# Reshaping a nanobody against a putative SP15 family protein

The target was a putative SP15 family member from Phlebotominae.

Target sequence: MKYSVFVVLAIFYLIKRSRANHPQQYCIDKLAETEESCIQHCRFSYYGFTNDKFQITKKHIEKFRDILLEFNAVPKSKKNQLFNHIKKCADKVNSLKSKDKSEKCMKILTYSRCVANGKTVSEHNYVTAILAHDKRINV

Starting nanobody, numbered sequentially rather than by an antibody scheme: QLQLVESGGGLVQAGGSMRLSCAASGSFRGYFVGWHRQAPGKQRELVAAIHKGSTLYDDSVKGRFTISRDNTKNTVYLQMNSLKVEDTAVYYCARLNVDDSLGEYWGQGTQVTVSS

The two are predicted to dock like this:
């Protein structure tokens, strides 16, 4: 059985394209073997929680808050407490010196765990909300 | 179920040194591992984290504390030098995720008390 190179490449492209490419799986597939520490930054960039310059701005913090509220990780009555918690985590990691990409990537990972581990949101509710947001983004 | 056990804490005078250990019942290979601390009435805060050859330190401990690991013993260490009274806390190790799908594992903690 003989196939042209173009048919084979088209089949591989369609197989890759048919996978549900949400940020979590896409970032894992792209980075797990080479830049594992950067998977969280990759995901958070797609979520609107940071940017390609590893900045965490007020707009990013508000987006993170709004996603956690939208998916009921925290009651809407605690909107301001949630913002203050996320901002405290962002200010902590923004204050850390970082000299290379690997350190900057680890700061974003640390930021995500800071938000997940506060008294304001449980880890279960956090994970549920983040995965719900992930599943509605197509890469 | 992964278990993390911290050890090496105790009482030490300011200016002294101490090494904390975090032994795991499973592998640290390929994972992010962090040390956090919690002073009474305060939230846990990051102290140091390690993944492969990359490290991250809180600025308050940078130059004084060193995180390292021994994959053959499934153990991560925190060497603490030039200790200050402000370093007094319960120290926890955690295996951190690269994403949120795997969860986190925390040890029970070890007390470090720095006296003046």
């Amino acid at each position: 059985m003989k196939y042209s190179v173009f048919v084979v490449l088209a089949i591989f492209y369609l197989i890759k394209r048919s996978r549900a490419n949400h940020p979590q799986q896409y970032c894992i597939d792209k980075l797990a073997e080479t830049e594992e520490s950067c998977i969280q930054h990759c995901r958070f960039s797609y979520y609107g929680f940071t940017n390609d310059k590893f900045q965490i701005t007020k707009k990013h913090i508000e987006k993170f808050r709004d996603i956690l509220l939208e998916f009921n990780a925290v009651p809407k009555s605690k909107k301001n407490q949630l913002f203050n918690h996320i901002k405290k985590c962002a200010d902590k990691v923004n204050s850390l010196k970082s000299k290379d990409k690997s350190e900057k990537c680890m700061k974003i990972l640390t930021y995500s765990r800071c938000v997940a581990n506060g008294k304001t949101v449980s880890e279960h509710n956090y994970v549920t909300a983040i995965l719900a947001h992930d599943k509605r983004i197509n890469v | 179920q992964l278990q993390l056990v911290e050890s090496g804490g105790g009482l030490v005078q300011a200016g002294g040194s101490m090494r904390l250990s975090c032994a795991a019942s499973g592998s640290f290979r390929g994972y992010f591992v962090g040390w956090h601390r919690q002073a009474p009435g305060k939230q846990r805060e990051l102290v140091a984290a390690i993944h492969k050859g990359s490290t991250l330190y809180d600025d308050s401990v940078k130059g004084r504390f060193t995180i390292s690991r021994d994959n053959t013993k499934n153990t991560v260490y925190l060497q603490m030098n030039s200790l200050k009274v402000e370093d007094t806390a319960v120290y926890y190790c955690a295996r951190l995720n690269v994403d949120d799908s795997l969860g986190e594992y925390w040890g029970q903690g070890t007390q470090v008390t720095v006296s003046s």

All structures and outcomes here were computed predictions, and none was checked by experiment.

## Round 1: Asp100 to Phe

Binder Asp100, in CDR3, formed salt bridges with target Arg43 and Arg113 and rested against Val127. The Phe variant was predicted to bind far less avidly than the starting design. It could not be placed reliably on the target, but the likely cost was the loss of a negative charge shared by two arginines.

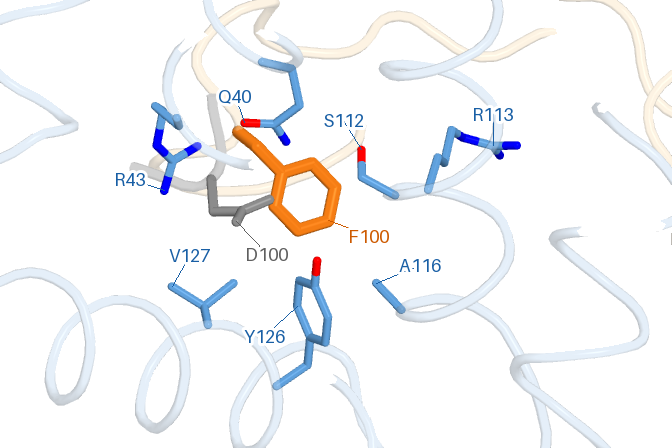
Asp100 to Phe near target Arg43, Arg113 and Val127, with the old side chain gray, the new one orange and target residues blue. Dashes in these pictures mark polar contacts in a single prediction; the text follows the consensus of the predictions, so the two can differ.

## Round 2: Asn97 to Phe

Asn97, also in CDR3, only grazed target Leu109. With Phe there, predicted binding moved downward. No dependable binding geometry emerged, and so faint an original contact explained little; perhaps the loop had no room for a ring.

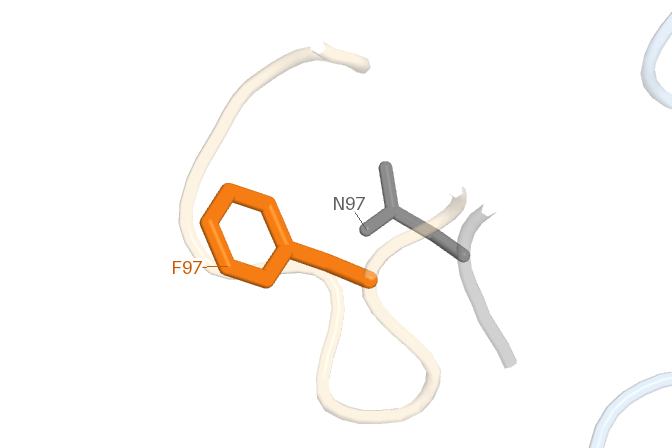
Asn97 to Phe, with no target residue close enough to be drawn.

## Round 3: Asp58 to Ile and Glu104 to Trp

Asp58 in CDR2 paired with target Lys92. Glu104 in CDR3 formed a salt bridge with target Arg113 and hydrogen bonded to Asn117 and, through its backbone, to Glu123, whose like charge lay close by. Modelled against the target, the double variant lost affinity. Its placement was uncertain. Each swap traded a paired carboxylate for a hydrophobic group, so either could have been responsible.

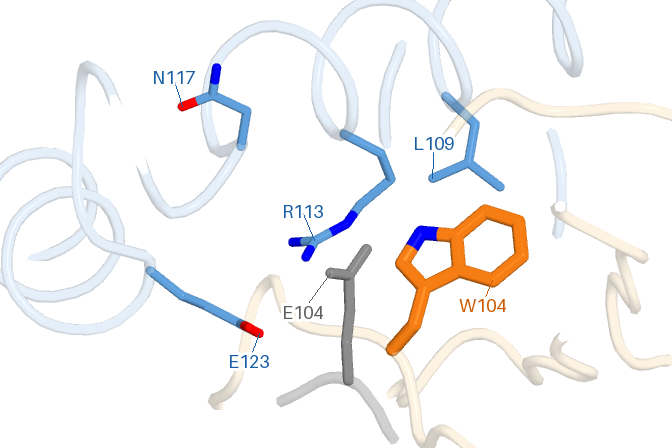
Glu104 to Trp beside target Leu109, Arg113, Asn117 and Glu123.

## Round 4: Asp100 to Asn

This swap replaced the binder's acid between target Arg43 and Arg113 with a neutral amide of similar shape. In terms of predicted binding, it was a large step backward, and the starting sequence remained the working design. Again the complex could not be modelled with confidence. Since both Asn and Phe did badly, charge rather than size seemed to be what mattered here.

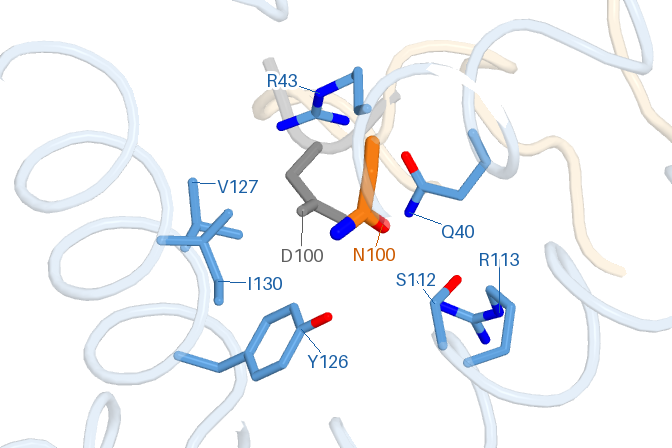
Asp100 to Asn among target Gln40, Arg43, Arg113 and Val127.

## Round 5: Phe32 to Val and His51 to Tyr

Phe32 in CDR1 lay against target Met106 and Leu109, while His51 in CDR2 touched and hydrogen bonded to target Glu36. In silico, affinity improved, and both swaps entered the working design.

Val32 sat against target Ser37 and Leu109. Tyr51 lay along target Glu36 and Ser37 and hydrogen bonded to the backbone of Thr34 and Glu36, although binder Lys52 lost its salt bridge to Glu36. The smaller Val may have let the longer Tyr reach this backbone, but neither swap was tested alone.

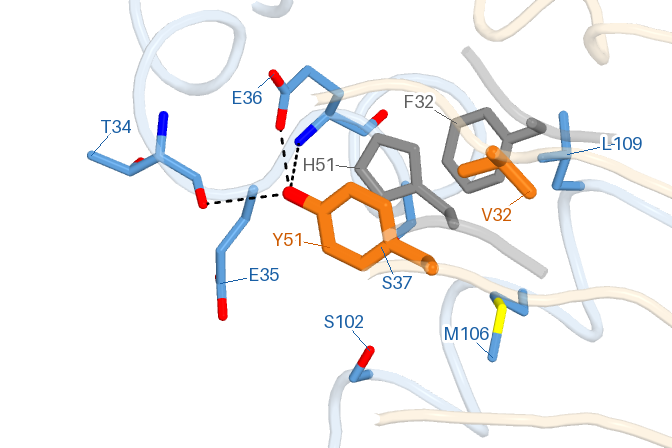
His51 to Tyr and Phe32 to Val, with target Thr34 through Ser37, Met106 and Leu109.

## Round 6: Asp58 to Gly

This swap removed the binder side chain that paired with target Lys92. Because of it, the predicted interaction was severely undermined. No trustworthy pose remained to inspect. The lost salt bridge would fit both this result and round 3, though glycine may also have loosened CDR2.

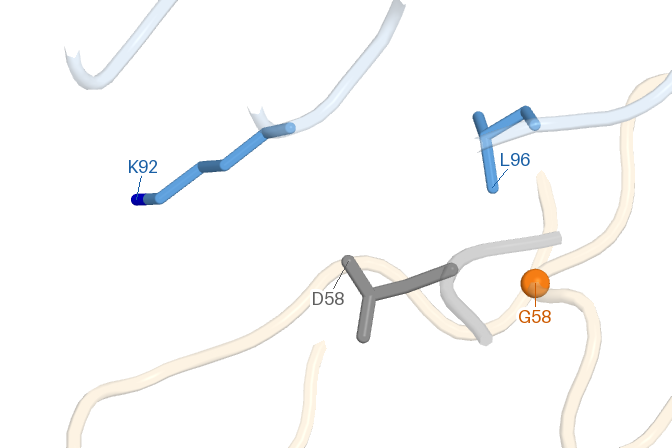
Asp58 to Gly near target Lys92 and Leu96.

## Round 7: Tyr51 to Phe and Val98 to Pro

Binder Tyr51 hydrogen bonded to the target backbone at Thr34 and Glu36, and Val98 in CDR3 touched target Glu36 and Leu109. The variant was expected to bind less avidly than the working design.

Phe51 leaned on target Ser37 and Met106 without those hydrogen bonds, and Pro98 met Glu36 and Ile39. Binder Asp100 also lost its packing against Arg43. The missing hydroxyl was a plausible cause, as was a proline constraint on CDR3.

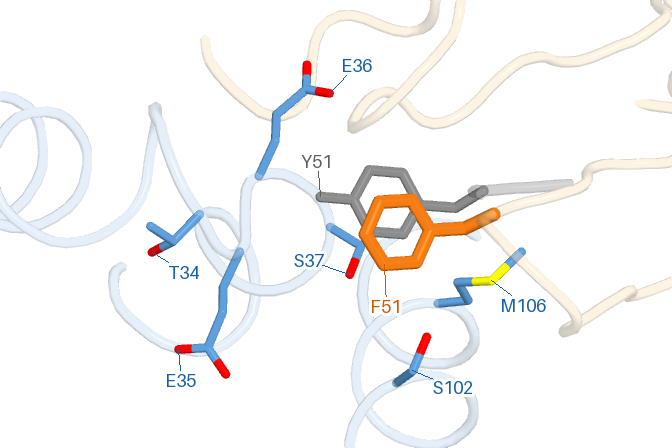
Tyr51 to Phe beside target Thr34, Glu36, Ser37 and Met106.

## Round 8: Leu102 to Arg

Leu102 in CDR3 had no consistent contact with the target. With Arg, predicted binding moved sharply upward, and the swap was carried forward.

Arg102 only brushed target Ile28, Glu36 and Ile39, but hydrogen bonds appeared from binder Ser101 to target Gln24 and from binder Glu104 to target Asn117. The arginine's own contacts hardly explained so large a gain. It may have settled the loop, or supplied a favorable charge near Glu36.

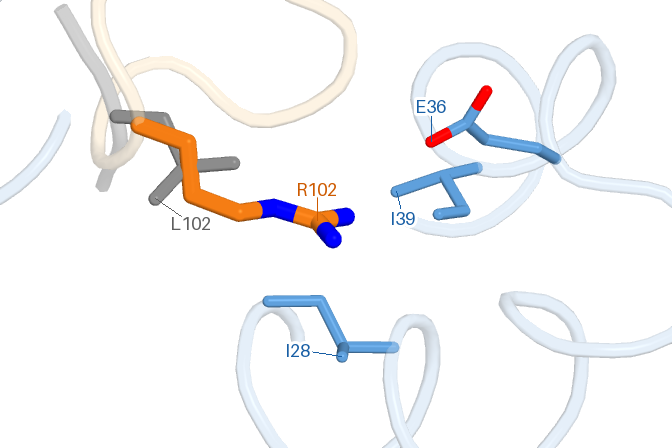
Leu102 to Arg near target Ile28, Glu36 and Ile39.

## Round 9: Val32 to Ile and Leu56 to Val

Binder Val32 touched target Ser37 and Leu109, and Leu56 in CDR2 spanned target Leu96, Met106 and Lys107. Against the target, the variant showed a large computed loss in affinity.

Ile32 kept the same partners, whereas Val56 reached only Met106. In CDR3, the binder's own Leu96 left target Leu109, and Asp99 lost a backbone hydrogen bond to Arg43, though new contacts formed elsewhere. Shortening residue 56 looked the likelier cause, but crowding by Ile32 could not be excluded.

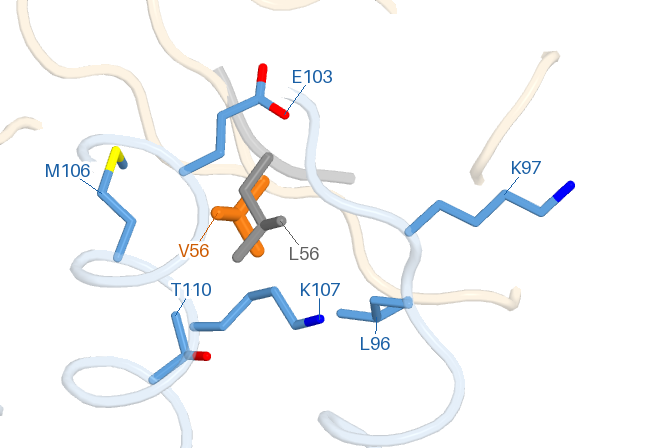
Leu56 to Val among target Leu96, Met106, Lys107 and Thr110.

## Round 10: Ser54 to Gly

Ser54 in CDR2 hydrogen bonded to target Ser102. For predicted binding, Gly was neither a gain nor a loss, and Ser was retained. Gly54 made no lasting contact. Binder Tyr51 exchanged its hold on target Glu36 for packing against Met106, and binder Asn97 gained a hydrogen bond to Glu123. The serine's bond was apparently dispensable or readily offset.

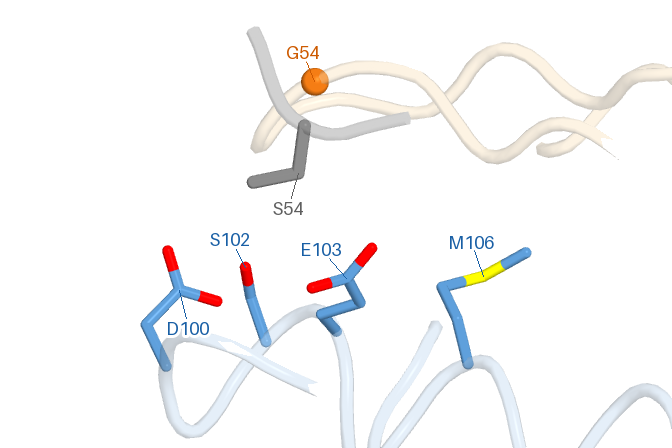
Ser54 to Gly near target Asp100, Ser102, Glu103 and Met106.

## Round 11: Gly30 to Arg and Gly53 to Thr

Gly30 in CDR1 scarcely reached target Glu36, and Gly53 in CDR2 had no regular partner. Computed affinity improved over the working design, and both swaps were kept.

Arg30 skimmed target Ala32, Glu33 and Glu36, while Thr53 still had no partner. Binder Val32 gained a backbone hydrogen bond to target Glu36, Tyr51 packed against Met106, and Asp59 bonded to Ser95, although Ser101 released Gln24. Attraction to the acidic patch, or stiffer loops after replacing two glycines, could have accounted for the gain.

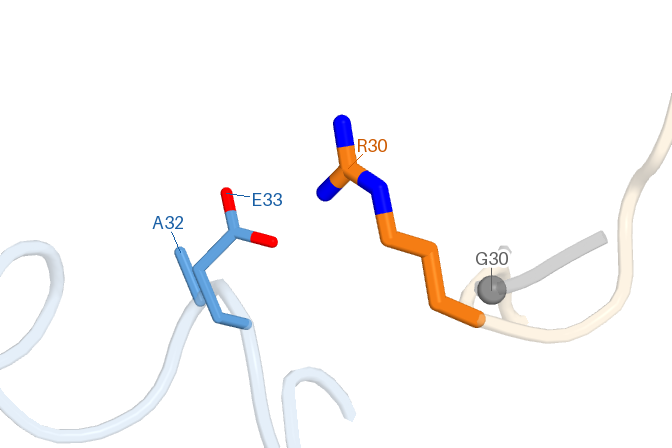
Gly30 to Arg beside target Ala32 and Glu33.

## Round 12: Tyr51 to Asn and Ser54 to Tyr

Binder Tyr51 now hydrogen bonded to the backbone of target Thr34, Glu35 and Glu36 and lay against Glu35, Ser37 and Met106. Ser54 still bonded to target Ser102. With these swaps, the modelled interaction was weakened.

Asn51 hydrogen bonded to target Glu35, Ser37 and Ser102, and Tyr54 rested on Glu103 and Met106. The new bonds seemed a poor substitute for tyrosine's grip on the backbone, though bulk at position 54 may have contributed.

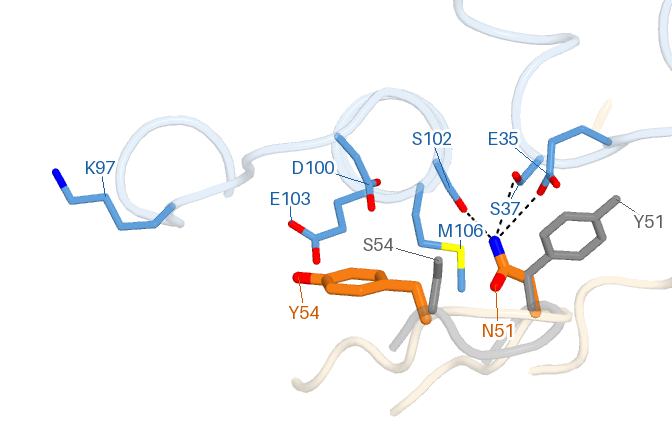
Tyr51 to Asn and Ser54 to Tyr, with target Glu35, Ser37, Ser102, Glu103 and Met106.

## Round 13: Glu104 to Ser

Binder Glu104 paired with target Arg113 while sitting near the like charge of Glu123. The Ser variant was predicted to bind less avidly than the working design. Ser104 made no stable contact, which suggested that the salt bridge was worth more than any relief from repulsion. That reading also fitted round 3.

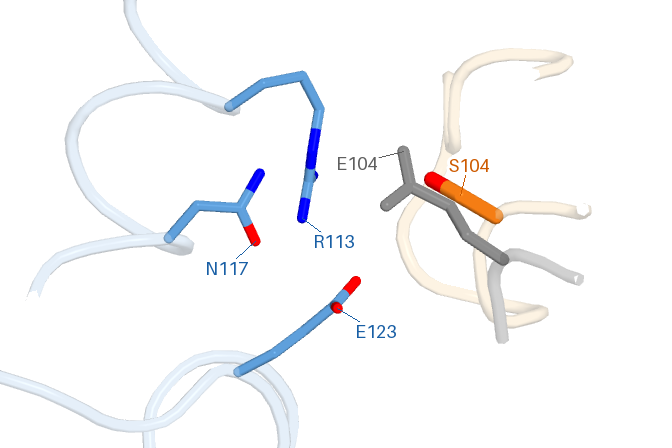
Glu104 to Ser near target Arg113, Asn117 and Glu123.

## Round 14: Phe28 to Leu and Val32 to Tyr

In CDR1, Phe28 had no persistent target contact, while Val32 nestled against target Glu36, Ser37 and Leu109, its backbone bonded to Glu36. Predicted binding went steeply downward.

Leu28 stayed out of contact. Tyr32 lay against target Met106, Leu109 and Thr110, hydrogen bonding to Thr110, and binder Tyr51 lost its bond to Thr34 and its packing against Glu35. The large ring probably shifted the binder on this surface, though Leu28 might also have disturbed CDR1.

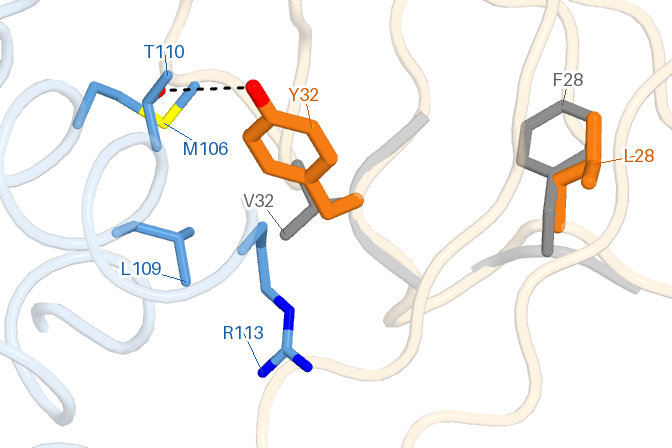
Val32 to Tyr and Phe28 to Leu, with the old binder laid onto the new pose, near target Met106, Leu109, Thr110 and Arg113.

## Round 15: Tyr51 to His and Asn97 to Thr

Binder Tyr51 held the target backbone from Thr34 to Glu36, and Asn97 by now leaned on target Arg113. Modelled against the target, this variant showed a loss in affinity.

His51 touched and hydrogen bonded only to Ser37, and Thr97 grazed Leu109 and Arg113. Binder Asp99 and Asp100 between them shed contacts with target Gln40 and Arg43. As in rounds 7 and 12, replacing Tyr51 removed its backbone bonds, a likely cause, although a second swap was always present.

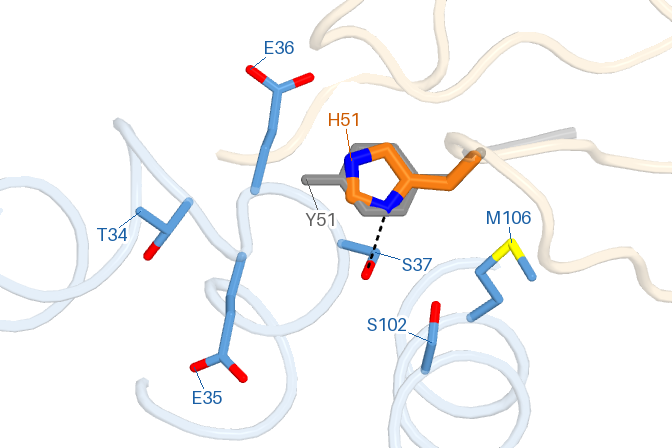
Tyr51 to His beside target Thr34 through Ser37, Ser102 and Met106.

## Round 16: Val98 to Asn

Binder Val98 sat against target Glu36 and Leu109. In terms of predicted binding, Asn left matters about where they were, and Val stayed. Asn98 made only glancing contacts with target Glu36, Ile39, Gln40 and Leu109. Glu36 also lost its hydrogen bond with binder Val32 and its salt bridge with binder Arg95. The contacts did not explain why these losses cost so little.

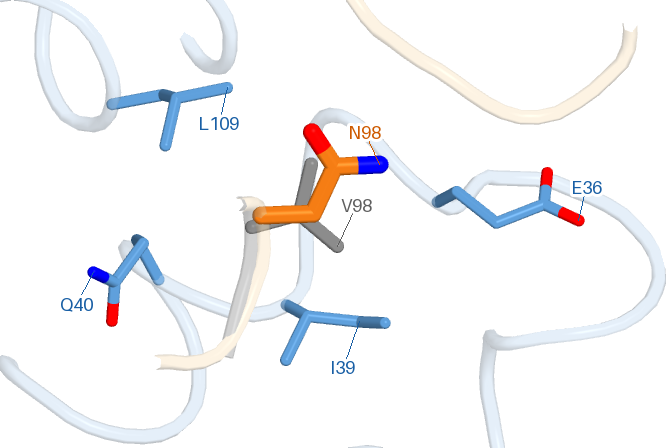
Val98 to Asn among target Glu36, Ile39, Gln40 and Leu109.

## Round 17: Arg95 to Asp and Asn97 to Gln

In CDR3, Arg95 formed a salt bridge with target Glu36, and Asn97 rested on target Arg113. In silico, affinity declined relative to the working design.

Asp95 had no steady partner, and Gln97 turned to Glu36, bonding to its backbone, while several other contacts rearranged. Reversing a charge near Glu36 was a plausible penalty, but round 16 had lost the same bridge without evident cost, so repulsion or Gln97 may have mattered more.

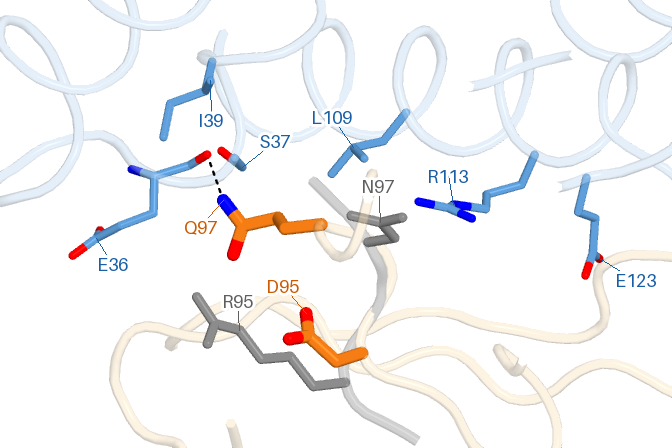
Asn97 to Gln and Arg95 to Asp, with target Glu36, Ser37, Leu109 and Arg113.

## Round 18: Lys52 to Ser and Asn97 to Ile

Lys52 in CDR2 paired with target Glu35 and hydrogen bonded to the backbone of Thr34, while binder Asn97 lay against Arg113. Owing to these swaps, the predicted interaction was badly undermined.

Ser52 fell out of contact, and Ile97 only brushed target Leu109 and Arg113. Binder Asp99 lost its backbone bonds to target Gln24 and Arg43 as CDR3 found other contacts. Both the missing positive charge and a branched hydrophobic residue at 97 could have contributed.

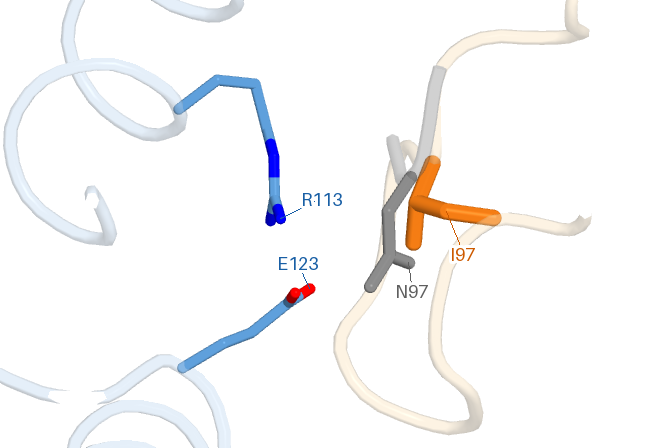
Asn97 to Ile near target Arg113 and Glu123.

## The final design and what the target favored

The best design was the one from round 11, predicted to bind far better than the start. It carried Gly30 to Arg, Phe32 to Val, His51 to Tyr, Gly53 to Thr and Leu102 to Arg.

Final sequence: QLQLVESGGGLVQAGGSMRLSCAASGSFRRYVVGWHRQAPGKQRELVAAIYKTSTLYDDSVKGRFTISRDNTKNTVYLQMNSLKVEDTAVYYCARLNVDDSRGEYWGQGTQVTVSS

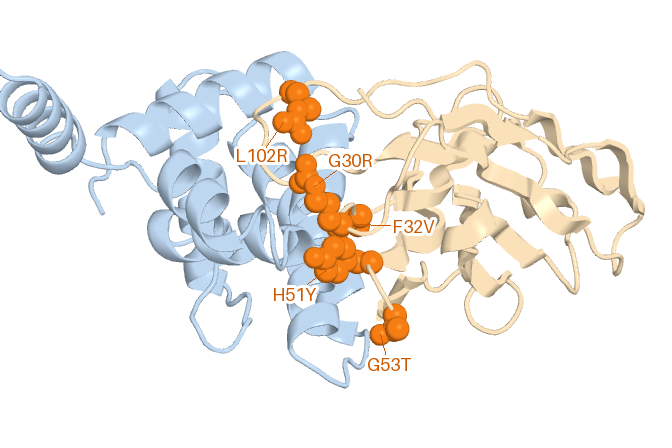
The whole final complex, with the target pale blue, the binder pale orange and side chains that differ from the start as orange spheres.

The predictions favored a binder that answered the target's basic residues with acids: Asp100 for Arg43 and Arg113, Asp58 for Lys92, and Glu104 for Arg113. Single swaps supported all three. Near the acidic stretch from target Glu33 to Glu36, they favored positive residues, most clearly binder Arg102, with Arg30, Lys52 and Arg95 supported only by paired swaps.

For shape, also on paired evidence, they favored binder Tyr51 reaching the target backbone, a compact Val32 against Ser37 and Leu109, and Leu56 spanning the patch around Met106. Binder positions 54 and 98 tolerated Gly and Asn respectively. The changes to avoid, by these predictions, were neutralizing the three acids, replacing Tyr51 or Asn97, enlarging residue 32 and shortening residue 56.